User: The target is a DNA-binding protein from Bacteroidota.

Target sequence: MSNVLIDSDIILDYFLDRKPFSDDSSKVLALCEIGKLKGFVTGIAIANIYYLLRKEHSPKSILQGIKDLLNFLDVIIVNKEVILQSIDSEFSDFEDALQNFSAENHGSINVIVTRNTKDYKKSKLSVLTPTMFLKTL

Starting minibinder: SEEEYQRLAGDPKIRAIFAEADAVVEEARREGLSNSDVLFRLQIKMQMLRGLGRIEPEYADVALEAVLRSL

Modelled complex:
Amino acid sequence: MSNVLIDSDIILDYFLDRKPFSDDSSKVLALCEIGKLKGFVTGIAIANIYYLLRKEHSPKSILQGIKDLLNFLDVIIVNKEVILQSIDSEFSDFEDALQNFSAENHGSINVIVTRNTKDYKKSKLSVLTPTMFLKTL
Amino acid sequence: SEEEYQRLAGDPKIRAIFAEADAVVEEARREGLSNSDVLFRLQIKMQMLRGLGRIEPEYADVALEAVLRSL
């Protein structure tokens, strides 16, 4: 069973049905829901997802959607070590650094699933789009 | 359309999917959600069913359109 970090764009594609990406994003999340994958998300990603969805949706509906996701996704702790690694890193985007080092330091995560694989070129982990990840299964 | 909905509802598998959609809508209405929030919850349900391979994308769209017309 693969242990995967789910980047926030994948979850947004799912919540917002953002085509053409939402089909494969939904397949990845469905595999997590049935226990074929072990999916992880950071608390920082959850906060960003909430605020992006607030442009179009009520707090009640967004928080319920997030709660339902957490029935099958686990949350990675973003601690001081991760933050300091991210500050000192060569990642061009600080949030991407936080995602990456949370996943690397977890110790059991093998893959980052994201649409923005170029932003993760410095990662020690495998970094795949949903489409490419689904082909490895 | 209502005609497209009735044609697809003749299939027992499709009827089951439409029943799941109706259940989501009924629960969301009991919670007092706005029509926009009801549609958002239904959309998320349809996305998971697509991801599980339980429904084709075009049938998900028909279910969403039917709910839209009932609102």

Advisor: All structures and outcomes here are computed predictions, untested by experiment.

User: Assess whether the binder mutations Q47G and R50K damage predicted binding.

Advisor: They don't; predicted binding improves, and this becomes the baseline. Q47 hydrogen-bonded to target Y14, D17 and S26, whereas glycine only grazes Y14 and S26. K50 keeps the arginine's salt bridges to target D17 and D23. Elsewhere, binder S36 and D37 gain hydrogen bonds to target H57, while contacts with target K60 fade. The smaller residue at 47 may let the helix settle differently, but neither mutation is tested alone.

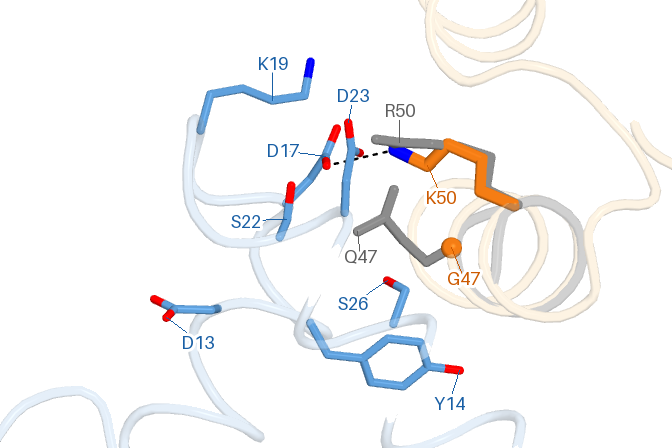
Q47G and R50K near target Y14, D17, D23 and S26, with old side chains gray, new ones orange and target residues blue. Only one of the repeated predictions is pictured each time, with dashes for its possible hydrogen bonds; the text goes by what most predictions agree on, which may be fewer bonds.

User: Is the G51V, L64F variant predicted to bind less or more avidly than the baseline?

Advisor: Far less avidly, with no reliable pose predicted. Binder G51 lay just against target S26, K27 and A30, and L64 skimmed target D17. A branched valine may not fit where glycine sat, though the phenylalanine could also contribute.

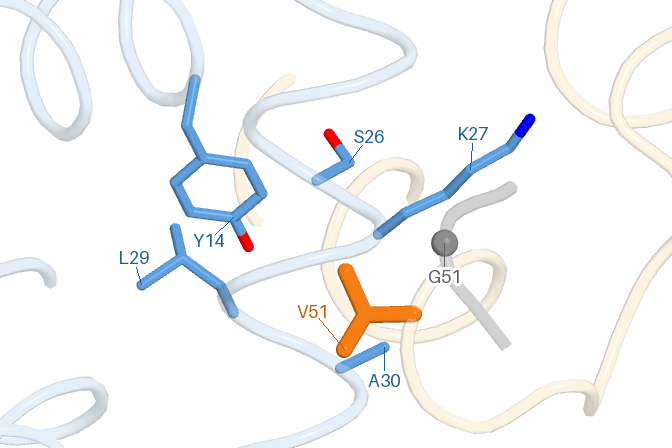
G51V beside target S26, K27 and A30.

User: Is predicted binding better after E31D and L52Y, or not?

Advisor: No, it's much worse, and the model cannot place the binder confidently. Binder E31 hardly reached target K60, while L52 rested on target A30. That small nonpolar patch may suit leucine better than a bulky tyrosine.

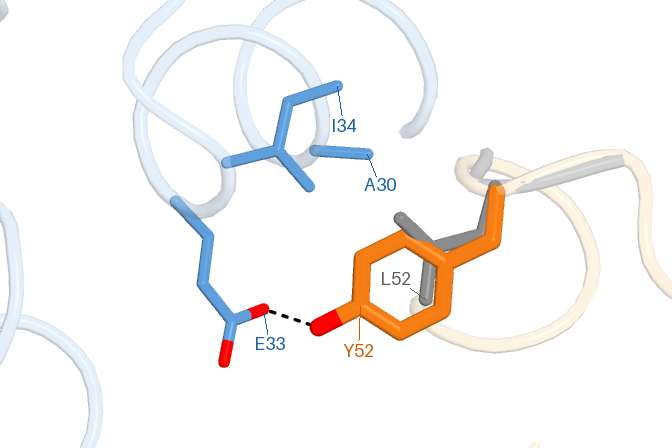
L52Y near target A30, E33 and I34.

User: Do F40D and D61W harm predicted binding?

Advisor: They do; predicted binding suffers badly, and the pose becomes uncertain. Binder F40 nestled against target F15, L53, H57 and S61, so aspartate would put a charge on a largely nonpolar surface. Tryptophan also removes binder D61's salt bridge to target K19.

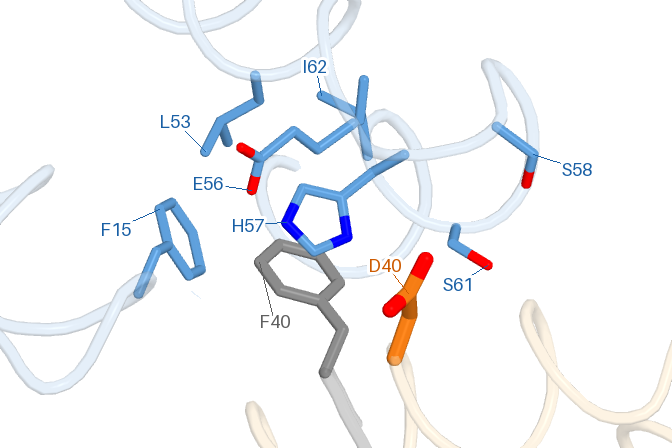
F40D among target F15, L53, H57 and S61.

User: Should S36N with K50A bind less or more avidly in the model?

Advisor: About equally avidly in the model, so the baseline stays. Binder N36 keeps serine's hydrogen bond to the backbone of target E56 but loses the one to H57. Alanine at 50 gives up the salt bridges to target D17 and D23, which suggests they are dispensable here, unless N36 compensates.

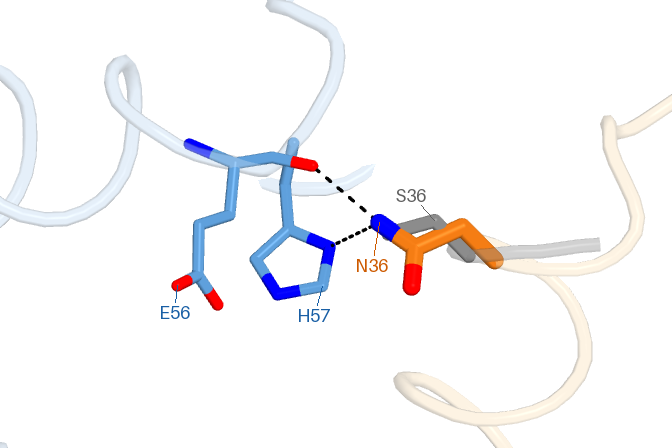
S36N beside target E56 and H57.

User: Do E31K and M48W make predicted binding better, or not?

Advisor: They make it far worse, with no dependable pose predicted. Binder M48 lay against target A30, E33 and F72, where a rigid tryptophan may fit less well than flexible methionine. Lysine at 31 would also bring a like charge toward target K60.

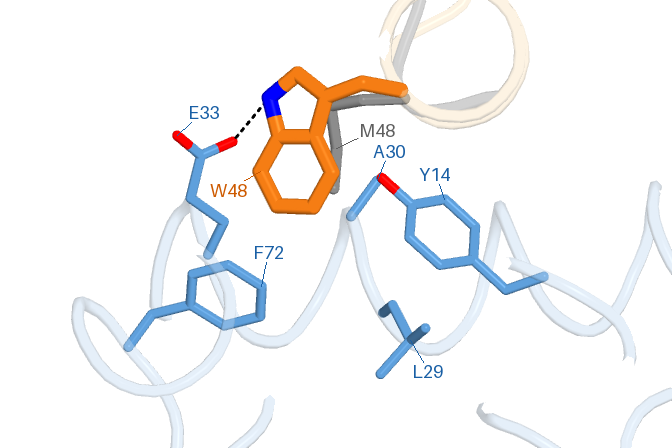
M48W near target A30, E33 and F72.

User: Assess whether E31N with F40D weakens modelled binding.

Advisor: It does, severely, and the modelled placement is unreliable. Binder E31 had little contact to lose, so the likelier cause is again the loss of the ring against target F15 and L53.

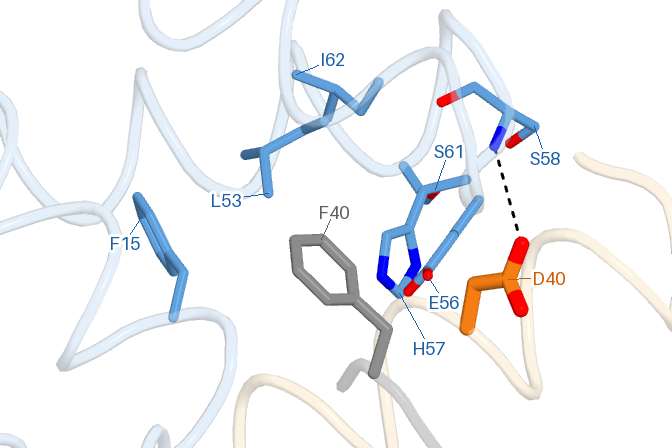
F40D facing target F15, L53 and H57.

User: With K50R and L52F, is predicted binding less or more avid?

Advisor: Much less avid, and no convincing pose is predicted. Arginine at 50 paired with target D17 and D23 in the starting design, as lysine does now. Suspicion therefore falls on the phenylalanine, another ring replacing binder L52 against target A30.

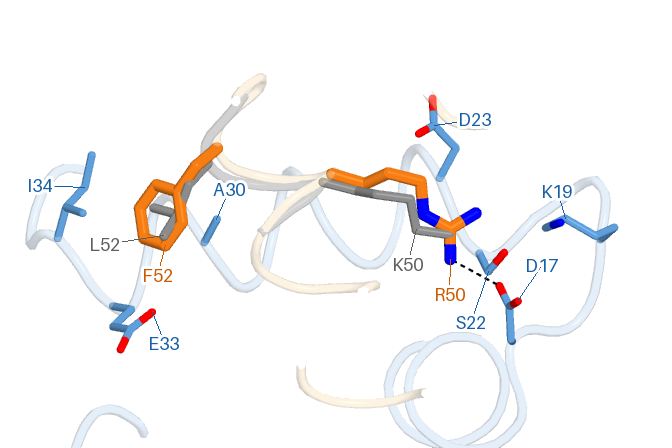
K50R and L52F near target D17, D23 and A30.

User: Is modelled binding better after E31Q and M48A, or not?

Advisor: No, modelled binding is far worse. Binder Q31 only brushes target K60, as glutamate did. A48 loses methionine's packing on target A30, E33 and F72 and just grazes Y14, while binder I44 loses its backbone hydrogen bond to Y14. Alanine seems too short to fill this site.

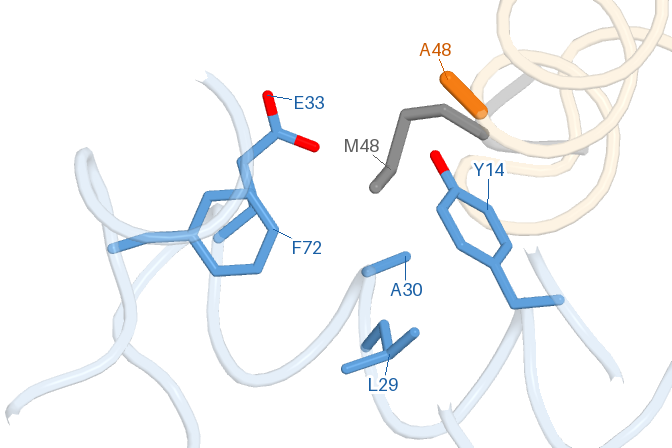
M48A near target Y14, A30, E33 and F72.

User: Do M48Y and L64N damage predicted binding?

Advisor: They do; predicted binding drops sharply, leaving no trustworthy pose. Binder L64 scarcely met target D17, though asparagine could disturb the binder's own packing. Tyrosine, like tryptophan, may be the wrong shape for methionine's place against target A30 and F72.

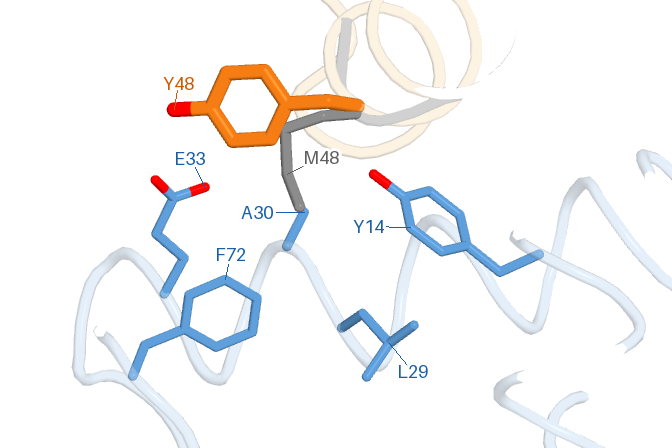
M48Y beside target A30, E33 and F72.

User: Is the F40N, K50N variant expected to bind less or more avidly?

Advisor: Far less avidly by prediction, with its position unresolved. Losing binder K50's salt bridges was tolerated earlier, which points toward F40N. Even an uncharged polar side chain seems a poor substitute for the ring against target F15 and L53.

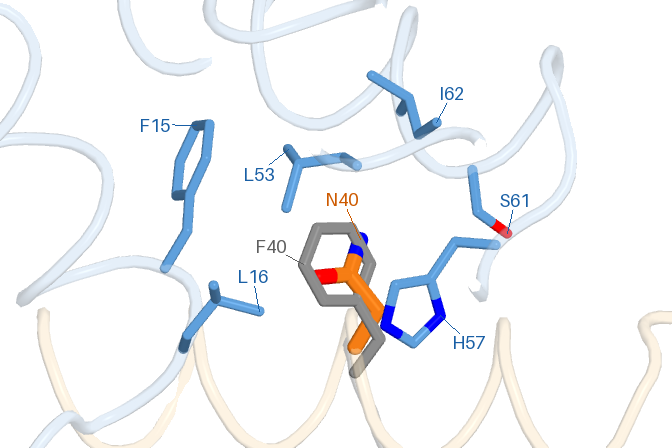
F40N near target F15, L53 and H57, with the variant laid onto the earlier design's pose.

User: Is predicted binding better with I44Y and G51Y, or not?

Advisor: No, predicted binding is much worse. Binder Y44 keeps isoleucine's contacts with target Y14 and F15, adding packing on G65 and a hydrogen bond to D68. Y51 hydrogen-bonds to target D23 and presses on S26 and K27, which glycine only grazed. However, binder S36 and D37 lose their hydrogen bonds to target H57. The rings may shift the helix, so added contacts need not mean a better fit.

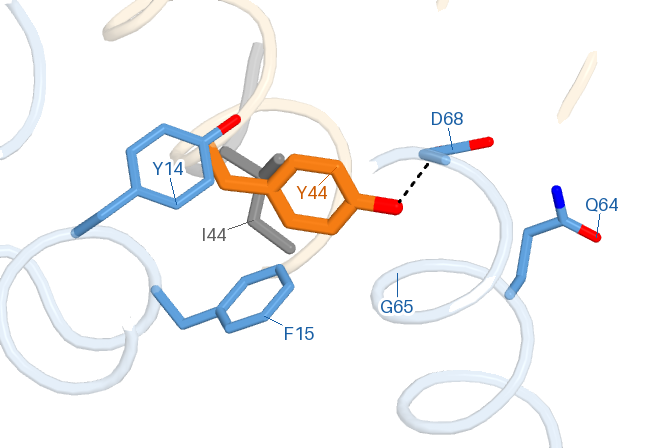
I44Y among target Y14, F15, G65 and D68.

User: Assess whether S36A and Q43K impair predicted binding.

Advisor: They don't; predicted binding improves, and both join the baseline. Binder A36 gives up serine's hydrogen bonds to target E56 and H57. K43 keeps glutamine's packing on target L16 and D17 and its hydrogen bond to the L16 backbone, but loses the one to F15. Binder D37 now packs on target H57, and F40 on L16. Alanine favors helices and lysine may complement the acidic D17, but their effects can't be separated.

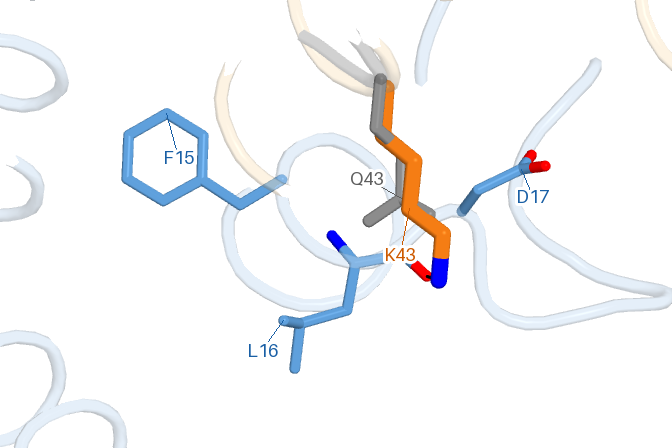
Q43K beside target F15, L16 and D17.

User: Does F40Y with L52M bind less or more avidly than this baseline in the model?

Advisor: Much less avidly, and the model settles on no firm pose. Tyrosine adds a hydroxyl where binder F40 fitted against target F15, L16 and L53, perhaps with no room or partner for it. Methionine also changes the shape that binder L52 presented to target A30.

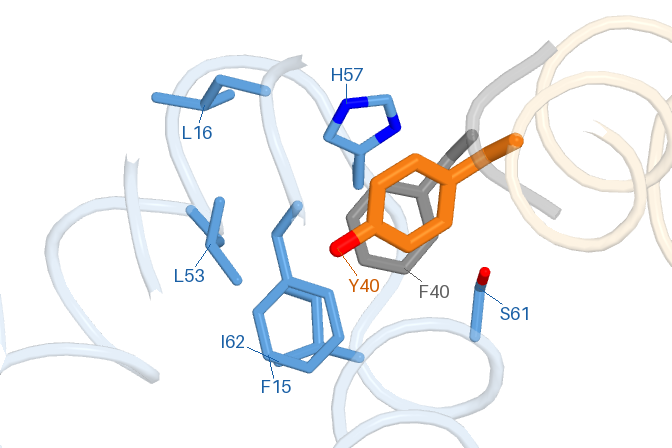
F40Y among target F15, L16, L53 and H57.

User: Is predicted binding better after F40T and G51N, or not?

Advisor: No, it's far worse, and the predicted placement is doubtful. Threonine probably cannot cover the target patch around F15 and L53 as phenylalanine did, and asparagine may crowd binder G51's close approach to target S26 and A30.

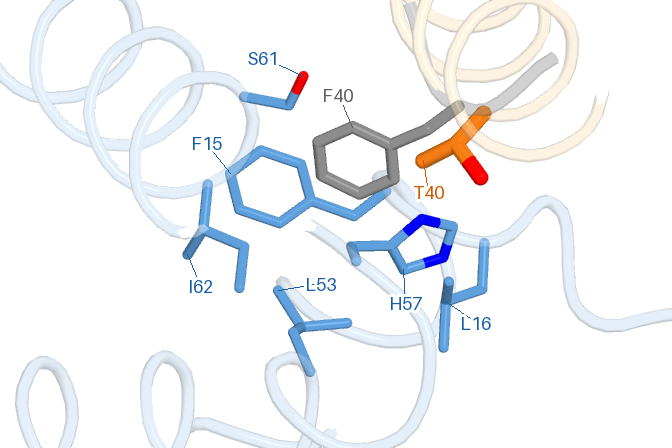
F40T near target F15, L16 and L53, with the variant laid onto the earlier design's pose.

User: Do K43P and I44M hurt modelled binding?

Advisor: They do; modelled binding suffers greatly, with no credible pose. Proline removes the lysine that bonded to target L16 and probably distorts the binder's main contact helix. That could mask whatever methionine does in I44's place against target Y14 and F15.

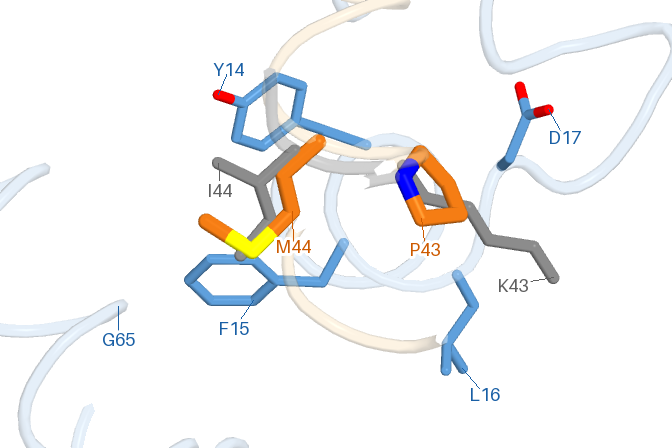
K43P and I44M near target Y14, F15, L16 and D17.

User: Is the L33W, P57F variant predicted to bind less or more avidly?

Advisor: Far less avidly, the model predicts. In the binder's loop, W33 only skims the target near S61, much as leucine did. Binder P57 packed on target D23, but F57 finds no lasting contact. Binder D37 also loses its packing on target H57 and its hydrogen bond to target S61, so the larger residues may unsettle the binder's seating.

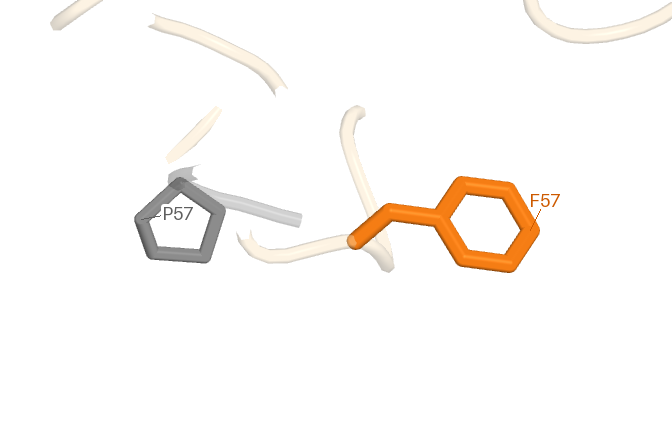
P57F, with the old binder laid onto the new pose and no target residue close enough to draw.

User: Is predicted binding better after K50A and D61E, or not?

Advisor: No, predicted binding is worse. Binder E61 keeps aspartate's salt bridge to target K19 and adds packing there, but A50 abandons target D17 and D23. Binder K43 loses its hydrogen bond to target L16, and P57 its packing on D23. K50A was tolerated alongside S36N, so either D61E is costly or lysine matters more in this baseline.

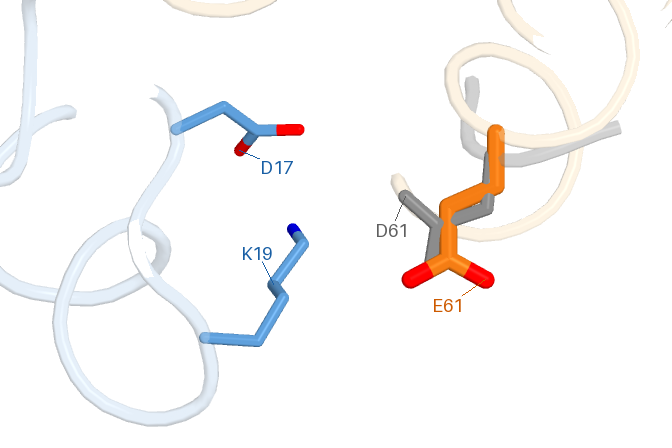
D61E beside target D17 and K19.

User: Assess whether K43I and K50L damage predicted binding.

Advisor: They do; predicted binding falls steeply, and no clear pose emerges. Binder K43 hydrogen-bonded to the backbone of target L16, and K50 paired with target D17 and D23. Nonpolar replacements can do neither and would probably leave this acidic patch poorly matched.

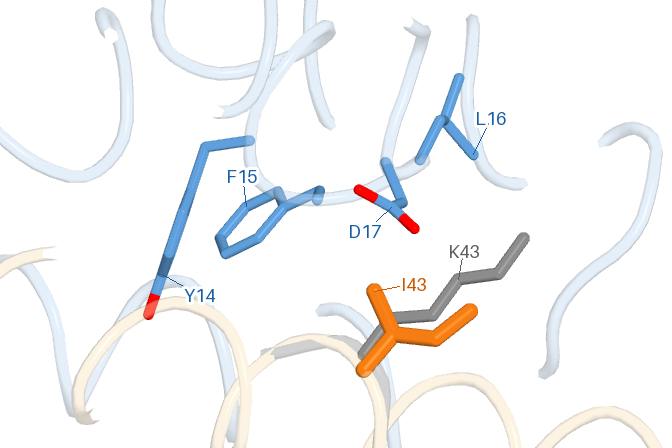
K43I near target F15, L16 and D17.

User: Which design is best overall, and what does this target want?

Advisor: The best carries S36A, Q43K, Q47G and R50K. It is predicted to bind far better than the starting design, with a confidently modelled interface.

Final sequence: SEEEYQRLAGDPKIRAIFAEADAVVEEARREGLSNADVLFRLKIKMGMLKGLGRIEPEYADVALEAVLRSL

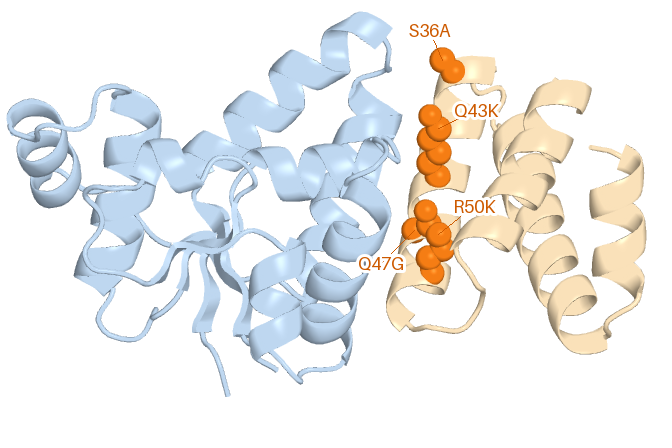
The whole final complex, with the target pale blue, the binder pale orange and side chains that differ from the start as orange spheres.

The predictions favor a nonpolar face on the binder's third helix: phenylalanine at 40 against target F15, L16 and L53, isoleucine at 44 against Y14 and F15, methionine at 48 against A30 and F72, and leucine at 52 against A30. They also favor small residues at binder positions 36, 47 and 51.

Around that face, they favor lysines at binder positions 43 and 50 near target D17, with K50 also reaching D23, although its importance seems to depend on context. Binder D37 hydrogen-bonds to target H57, S58 and S61, while binder E31 and D61 pair with target K60 and K19.

The predictions argue against polar replacements at 40, rings at 44, 48 or 52, alanine at 48, anything larger at 51, proline within the contact helix, and making both lysines nonpolar. Because the mutations come in pairs, each single-position preference remains an inference.